# Design review: a minibinder against a bacterial tautomerase

The starting design, a 79-residue minibinder, lay against a bacterial tautomerase through one strand and one helix.

Target sequence: MPYINIKVTDELVTREQKQKLIEGITRLMVEVLNKNPDTTHVVIDEVPIDNWGLSGRQYSEIKKYKK

Starting design: ESIKIIKTKRLGGGLTIIVTITADDDDDDDDALTVEITIFNDGDDDDNAALPDELIDHILDAVKEALEEVKKRKKKKKS

Predicted starting complex, target first:
């Protein structure tokens, strides 16, 4: 069964955007790979910016440079 | 033997979308396919941040590109 995991930094997406992602990704799985939507799992994780690292730095530190 | 595809899409305002697909190419009767999508924004909060609808469209575009690459590689293995 297809498993799609979406990780976003917190507050990037709204409830409505999450719904659109789930619907759109499921549709793409059908259209491109002919996967059964009834077995396609889409999971959205909102990740605190302290828990997200890029280039060996926490994302919260990267945002400080943007202030 | 697995297929691994990574697509990275960088947008204005510091928005980055990374799509990673891992697919087994040994068993075609199951749906052993994992897609991991990472979306983050390291730009200014007030500077050209992706709008709600535009963000979703960009994510779906990146996913579609990665899925098409998976499809392309699977066709090569069928022949």
């Amino acid at each position: 069964m297809p498993y799609i995991n979406i990780k976003v930094t917190d507050e990037l997406v709204t409830r409505e955007q999450k719904q659109k992602l789930i619907e759109g990704i499921t549709r793409l799985m059908v259209e491109v790979l002919n996967k059964n939507p009834d077995t396609t799992h889409v999971v959205i994780d909102e990740v605190p910016i302290d828990n997200w690292g890029l280039s060996g730095r926490q994302y919260s530190e990267i945002k400080k440079y943007k202030k | 033997e697995s297929i691994k595809i990574i697509k990275t899409k960088r947008l204005g305002g510091g928005l980055t979308i990374i799509v990673t697909i891992t697919a087994d190419d040994d068993d075609d009767d199951d749906d052993a396919l994992t897609v991991e999508i990472t979306i983050f924004n390291d730009g200014d909060d007030d500077d050209n941040a992706a709008l709600p609808d535009e963000l979703i469209d960009h994510i779906l575009d990146a996913v579609k590109e990665a899925l098409e690459e998976v499809k392309k590689r699977k066709k090569k293995k069928k022949s």

The binder's third strand paired with the target's first, with binder L33, V35, I37 and I39 making backbone hydrogen bonds along target Y3 to T9. Its far end reached target W52 and Y59. Alongside, the binder's helix covered the target helix spanning Q17 to L33.

All structures and outcomes here reflect a computational prediction of the interface, and none was measured in a laboratory. Each round mutated the best design so far, called the reference. Residues belong to the binder unless marked as the target's.

## Round 1: D31K+I37A+L60K

Loop residue D31 had hydrogen-bonded to target M1 and formed a salt bridge with target K35. I37 had touched target I6, and L60 target G24, I25 and L28. The variant showed a loss in predicted affinity and was dropped.

K31 lost both polar links and K60 lost target I25, while A37 kept its contacts. Charge reversal and poorer hydrophobic packing could both have contributed.

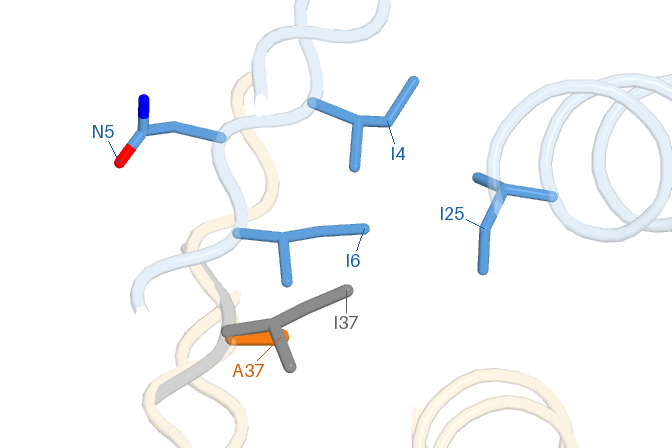
I37A beside target I4, N5, I6 and I25, with the old side chain gray, the new one orange and target residues blue. Here and below, any dashes link polar atoms that lie close in one sampled model; only those that persist from model to model count as bonds in the text.

## Round 2: A32D+D44P+L60F

Loop residues A32 and D44 had only grazed target M1 and K66, respectively, while L60 faced the target helix. In the model, the variant behaved as the reference's equal and was not kept.

F60 additionally reached target L21, and the loop positions stayed peripheral. There seemed to be room for a ring over target G24, which has no side chain.

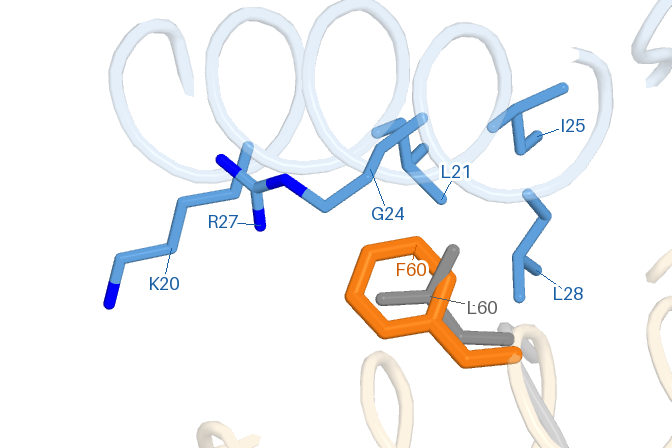
L60F among target L21, G24, I25 and L28.

## Round 3: L33Q+V35N+E68L

Binder L33 and V35 had paired with the target strand, V35 also touching target I4, and helix residue E68 had rested on target V32. The variant was predicted to associate less readily than the reference.

All these contacts survived, so they did not explain the loss. One possibility is the cost of stripping water from two polar amides placed near a hydrophobic surface.

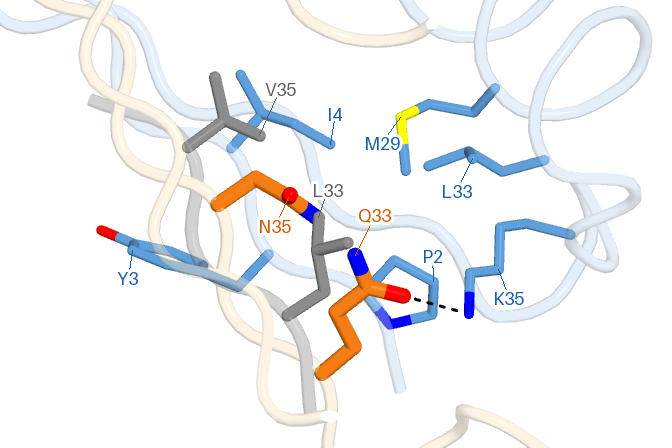
V35N and L33Q near target Y3, I4, M29 and L33.

## Round 4: I37E+I39K+F40K

I37 and I39 had paired with the target strand and covered target I6 and V8, while F40 lay against target W52 and Y59. The computed result was a large loss in affinity.

None of the new residues held a stable contact. The binder shifted, losing its original strand pairing, and I18 bonded to target K7 instead. The three charges together were probably incompatible with this nonpolar surface.

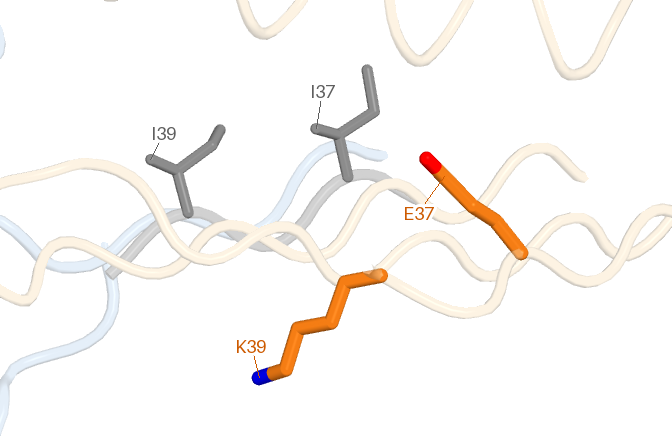
I39K and I37E, with the old binder laid onto the new pose and no target residue close enough to draw.

## Round 5: F40L+P52R+I56V

F40 had touched target W52 and Y59. In the helix, P52 had met target Q17, and I56 target Q17, K20 and L21. The variant was modelled as an improved binder and became the reference.

R52 kept the backbone bond to target Q17 and packed against target L12, as N41 now did too. L40 retained only target W52, and V56 kept its partners. Better coverage of target L12, partly by arginine's long aliphatic stem, may have helped, although no mutation was isolated.

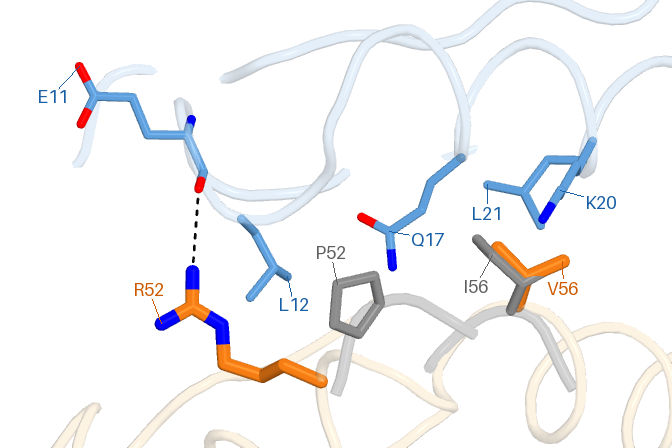
I56V and P52R beside target L12, Q17, K20 and L21.

## Round 6: E36N+T38I+N41S

Along the strand, E36 had brushed target N5, T38 had touched target W52, and N41 target L12. The variant was expected to associate about as readily as the reference, which stayed in place.

I38 still met target W52, while S41 traded target L12 for a backbone hydrogen bond to target Y59. These changes may have been minor or offsetting.

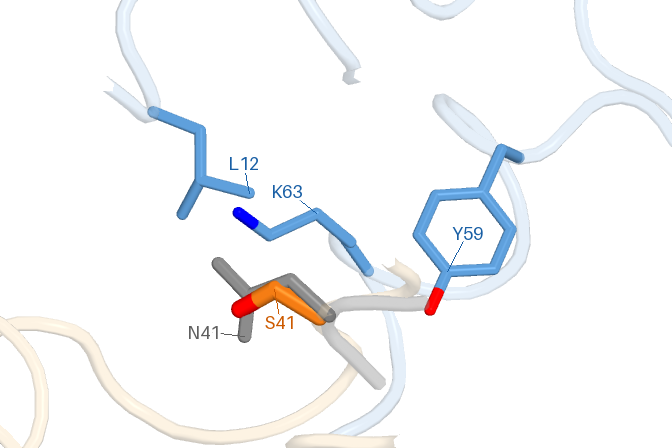
N41S near target L12, Y59 and K63.

## Round 7: A32N+L40V+D53S

A32 and D53 had made only glancing contact with target M1 and Q17, respectively, and L40 had leaned on target W52. Predicted affinity was essentially unchanged, and the reference stood.

The shorter V40 only skimmed target W52 and Y59, and the other two positions remained marginal. Close packing at position 40 appeared dispensable here.

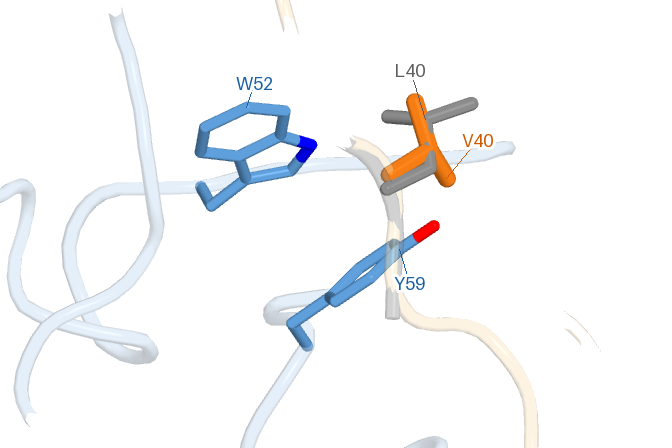
L40V beside target W52 and Y59.

## Round 8: V35Y+I37T+D42Q

V35 and I37 had covered target I4 and I6. Loop residue D42 had touched target Y59 and formed a salt bridge with target K66. The variant behaved as a compromised binder in the prediction.

Strand pairing persisted and Y35 reached target M29, but Q42 lost the bridge, and I39 and N41 left target L12. A bulky ring, a polar threonine or the missing charge could each have been responsible.

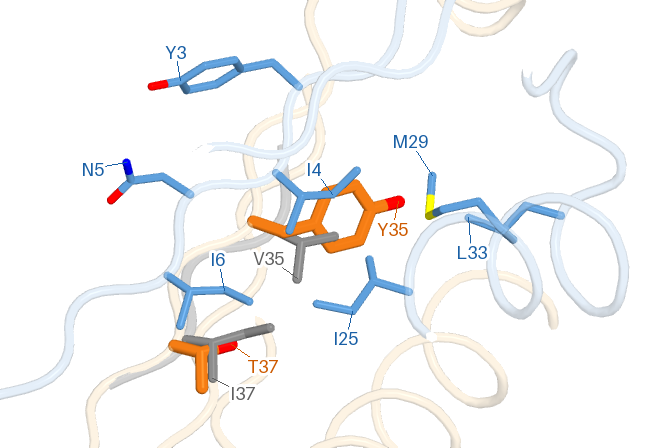
V35Y and I37T near target I4, I6, I25 and M29.

## Round 9: I37W+R52K+K71P

I37 had bonded to the backbone of target N5 and K7, R52 had met target L12 and Q17, and K71 had grazed target V32 and L33. The variant was predicted to associate far less readily than the reference.

W37 reached target L21 and I25, but its bond to target N5 disappeared, as did that from I39 to target K7. K52 kept its partners, while P71 and E68 lost contact. Tryptophan may have wedged the strands apart, and proline may have distorted the helix.

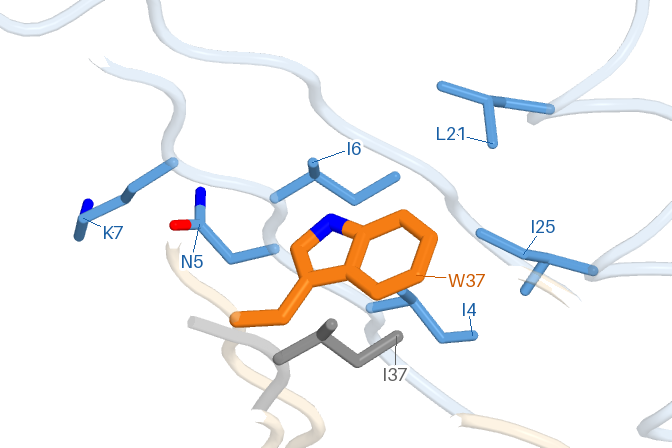
I37W among target N5, I6, K7, L21 and I25.

## Round 10: V35P+L40R+D42V

V35 had paired with target Y3 and N5, L40 had touched target W52, and D42 target Y59 and K66. Computed affinity fell.

Both P35 and binder L33 lost their bonds to target Y3, and I39 its bond to target K7. R40 and V42 made only faint contacts. Proline has no amide hydrogen to donate, which likely weakened the pairing, though the lost salt bridge may also have mattered.

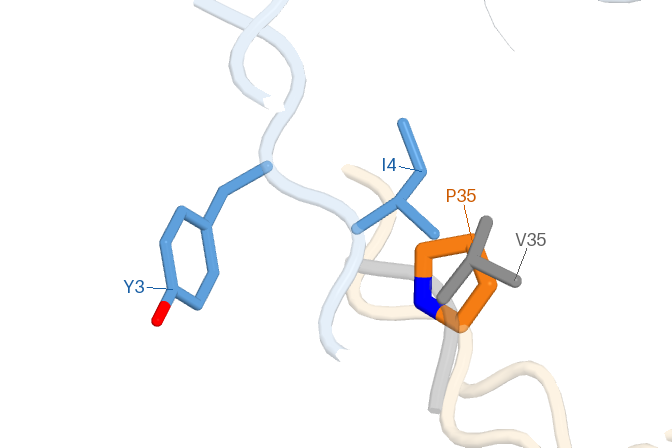
V35P beside target Y3 and I4.

## Round 11: T38R+G43Q+K74E

T38 had rested on target W52, G43 had brushed target K63, and K74 had sat near the like-charged target K35. The variant was modelled as equivalent to the reference and was not adopted.

R38 still touched target W52, and Q43 stayed peripheral. E74 removed the like-charge pairing without forming a salt bridge, so that repulsion was perhaps never costly.

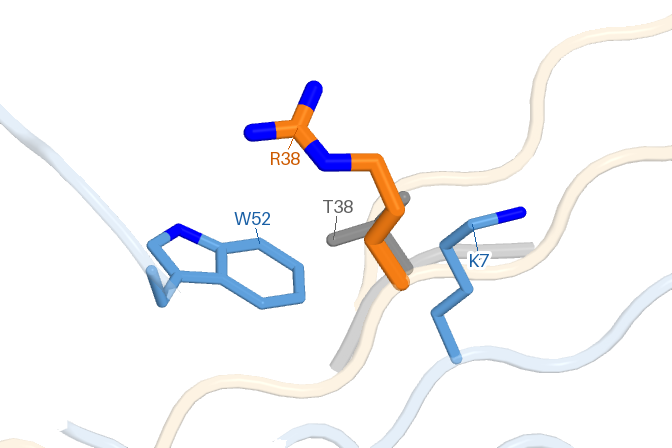
T38R near target K7 and W52.

## Round 12: L33V+R52P+V56L

Binder L33 had met target Y3 and M29, R52 target L12 and Q17, and V56 target Q17, K20 and L21. The variant was expected to associate less readily than the reference.

V33 kept its contacts and added target L33. However, P52 made no lasting contact, L56 lost target Q17, and I39 and N41 slipped off target L12. Uncovering this patch was a plausible cause, consistent with round 5.

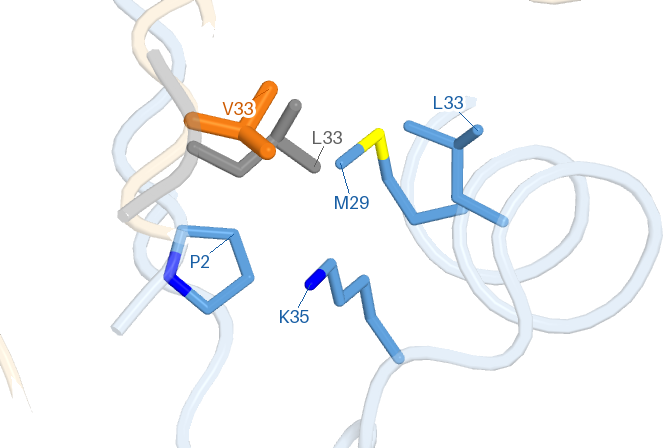
L33V among target P2, M29, L33 and K35.

## Round 13: N41P+D44P+L60F

N41, at the strand's end, had touched target L12, D44 had grazed target K67, and L60 had covered target G24, I25 and L28. The variant gained predicted affinity and became the reference.

P41 settled against target T9, W52 and Y59, F60 added target L21, and P44 stayed marginal. Because D44P+L60F had brought no gain in round 2, P41 was a likely contributor, supplying a nonpolar ring just beyond the paired backbone. That round also carried A32D and used an earlier reference, so the credit remained uncertain.

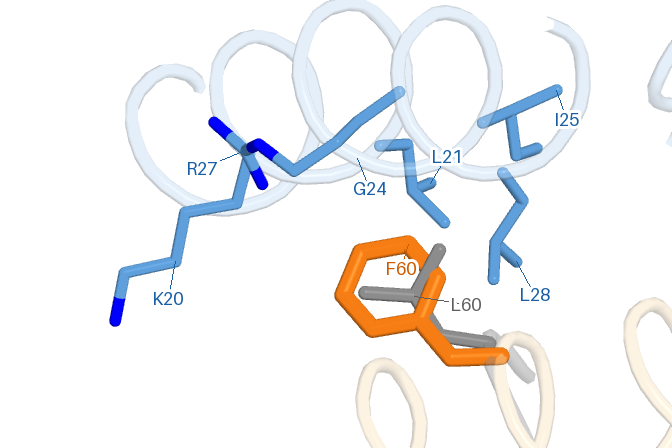
L60F facing target K20, L21, G24, I25 and L28.

## Round 14: L40R+D47I+V56L

L40 had touched target W52 and V56 target Q17 and L21, while loop residue D47 had no regular partner. In the model, the variant bound about as well as the reference, which was retained.

R40 kept target W52, I47 brushed target L12, and L56 added target K20. D46 formed a salt bridge with target K63, but R52 stopped packing against target L12. Gains and losses may have cancelled.

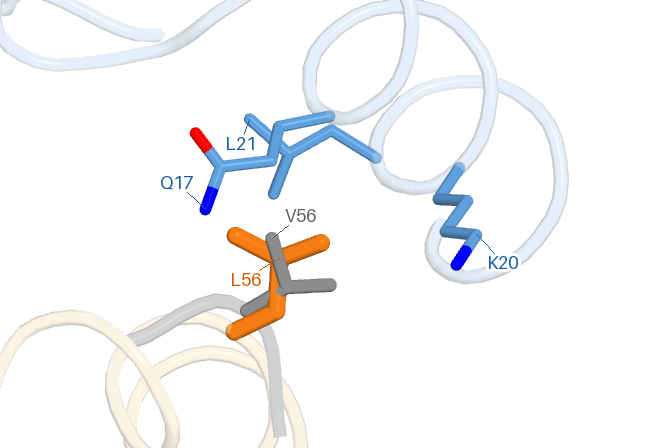
V56L beside target Q17, K20 and L21.

## Round 15: E36N+A50K+L51I

E36 had only skimmed target N5, and helix residues A50 and L51 had made no consistent contact. The variant was predicted to associate about as readily as the reference and was set aside.

The replacements were just as uninvolved with the target, which probably explained the neutral result.

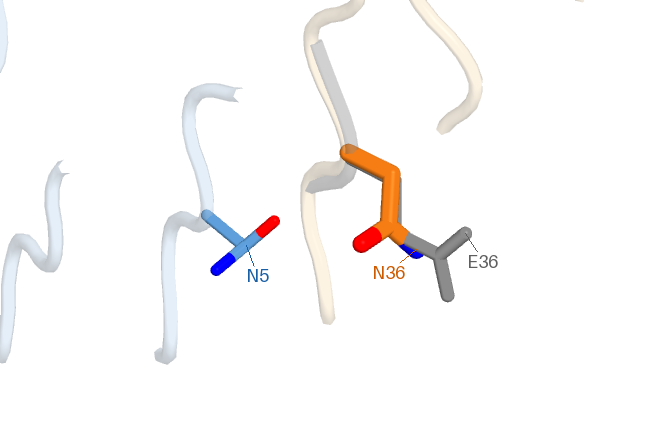
E36N next to target N5.

## Round 16: V35S+E36L+F60M

V35 had covered target I4, E36 had brushed target N5, and F60 had spanned target L21, G24, I25 and L28. The calculation gave a loss in affinity.

S35 kept its contacts and L36 packed against target N5 and K7, but M60 no longer reached target L21. A polar residue at position 35, as in round 3, and the missing ring were both plausible causes.

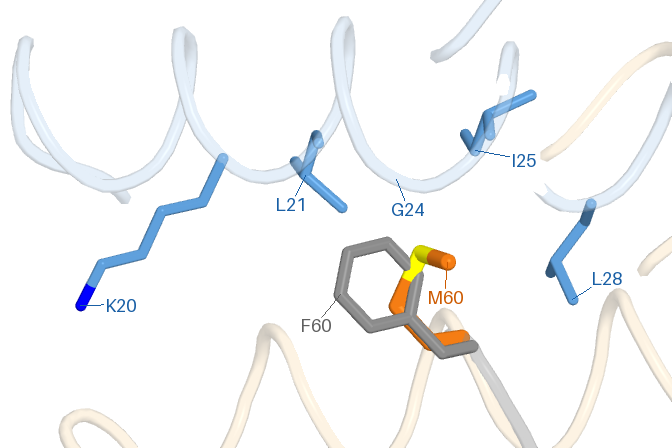
F60M near target L21, G24, I25 and L28.

## Round 17: D30R+L55M+V56L

The backbone of loop residue D30 had bonded to target K35, L55 had touched target L12, and V56 target Q17 and L21. The variant was modelled as a weaker binder.

R30 and M55 disengaged, R52 lost its packing against target L12, and P41 left target W52 and Y59. L56 again added target K20. Since round 14 had tolerated V56L, suspicion fell more on a positive charge near target K35 or on the exposure of target L12.

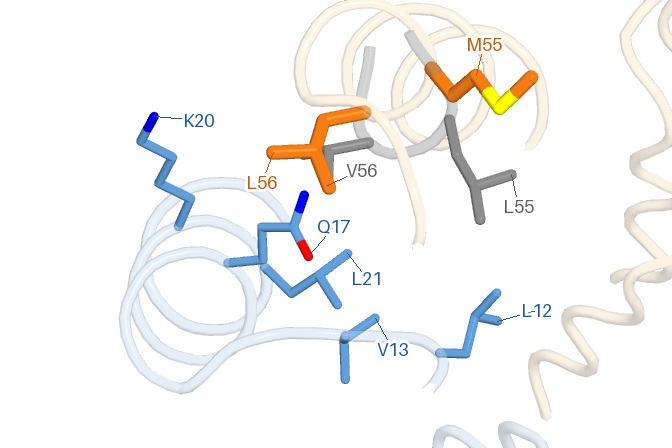
V56L and L55M beside target L12, Q17, K20 and L21.

## Round 18: P41W+F60Q+L67F

P41 had met target T9, W52 and Y59. F60 had covered the middle of the target helix, and L67 target L28, M29, V32 and L33. The variant was expected to associate less readily than the reference.

F67 kept the same partners, but W41 switched to target L12, and Q60 exchanged its packing for a hydrogen bond to the backbone of target K20. That bond probably could not repay the lost nonpolar contacts at positions 41 and 60.

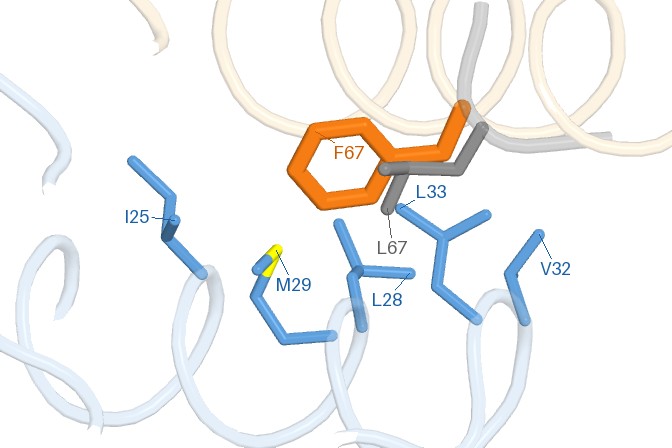
L67F among target L28, M29, V32 and L33.

## The final design and what the target wants

The best design came from round 13. It carried F40L+N41P+D44P+P52R+I56V+L60F and was predicted to bind better than the start, with a confidently modelled interface.

Final design: ESIKIIKTKRLGGGLTIIVTITADDDDDDDDALTVEITILPDGPDDDNAALRDELVDHIFDAVKEALEEVKKRKKKKKS

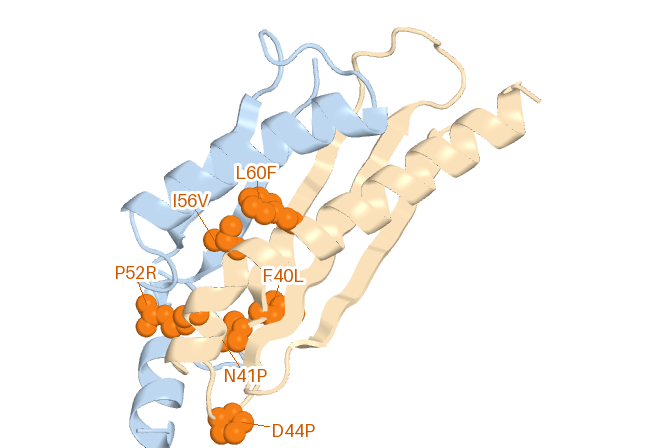
The whole final complex, with the target pale blue, the binder pale orange and side chains that differ from the start as orange spheres.

The predictions favored an unbroken strand pairing, with medium-sized aliphatic residues at binder positions 33, 35, 37 and 39 against target M29, I4, I6 and V8. Every variant that altered these positions fared worse, though always alongside other mutations. Polar or charged residues, large aromatics and proline are best avoided there. Just beyond the pairing, proline suited position 41, beside target W52 and Y59.

On the helix, the predictions favored a hydrophobic face of V56, I59, F60, V63 and L67 over target L21 to L33, and variants with lysine, glutamine or methionine at position 60 fell behind. R52 and L55 are worth keeping near target L12, as are the acidic D30 and D31 near target M1 and K35. Positions 32, 38, 40, 50, 51 and 74 appeared more forgiving.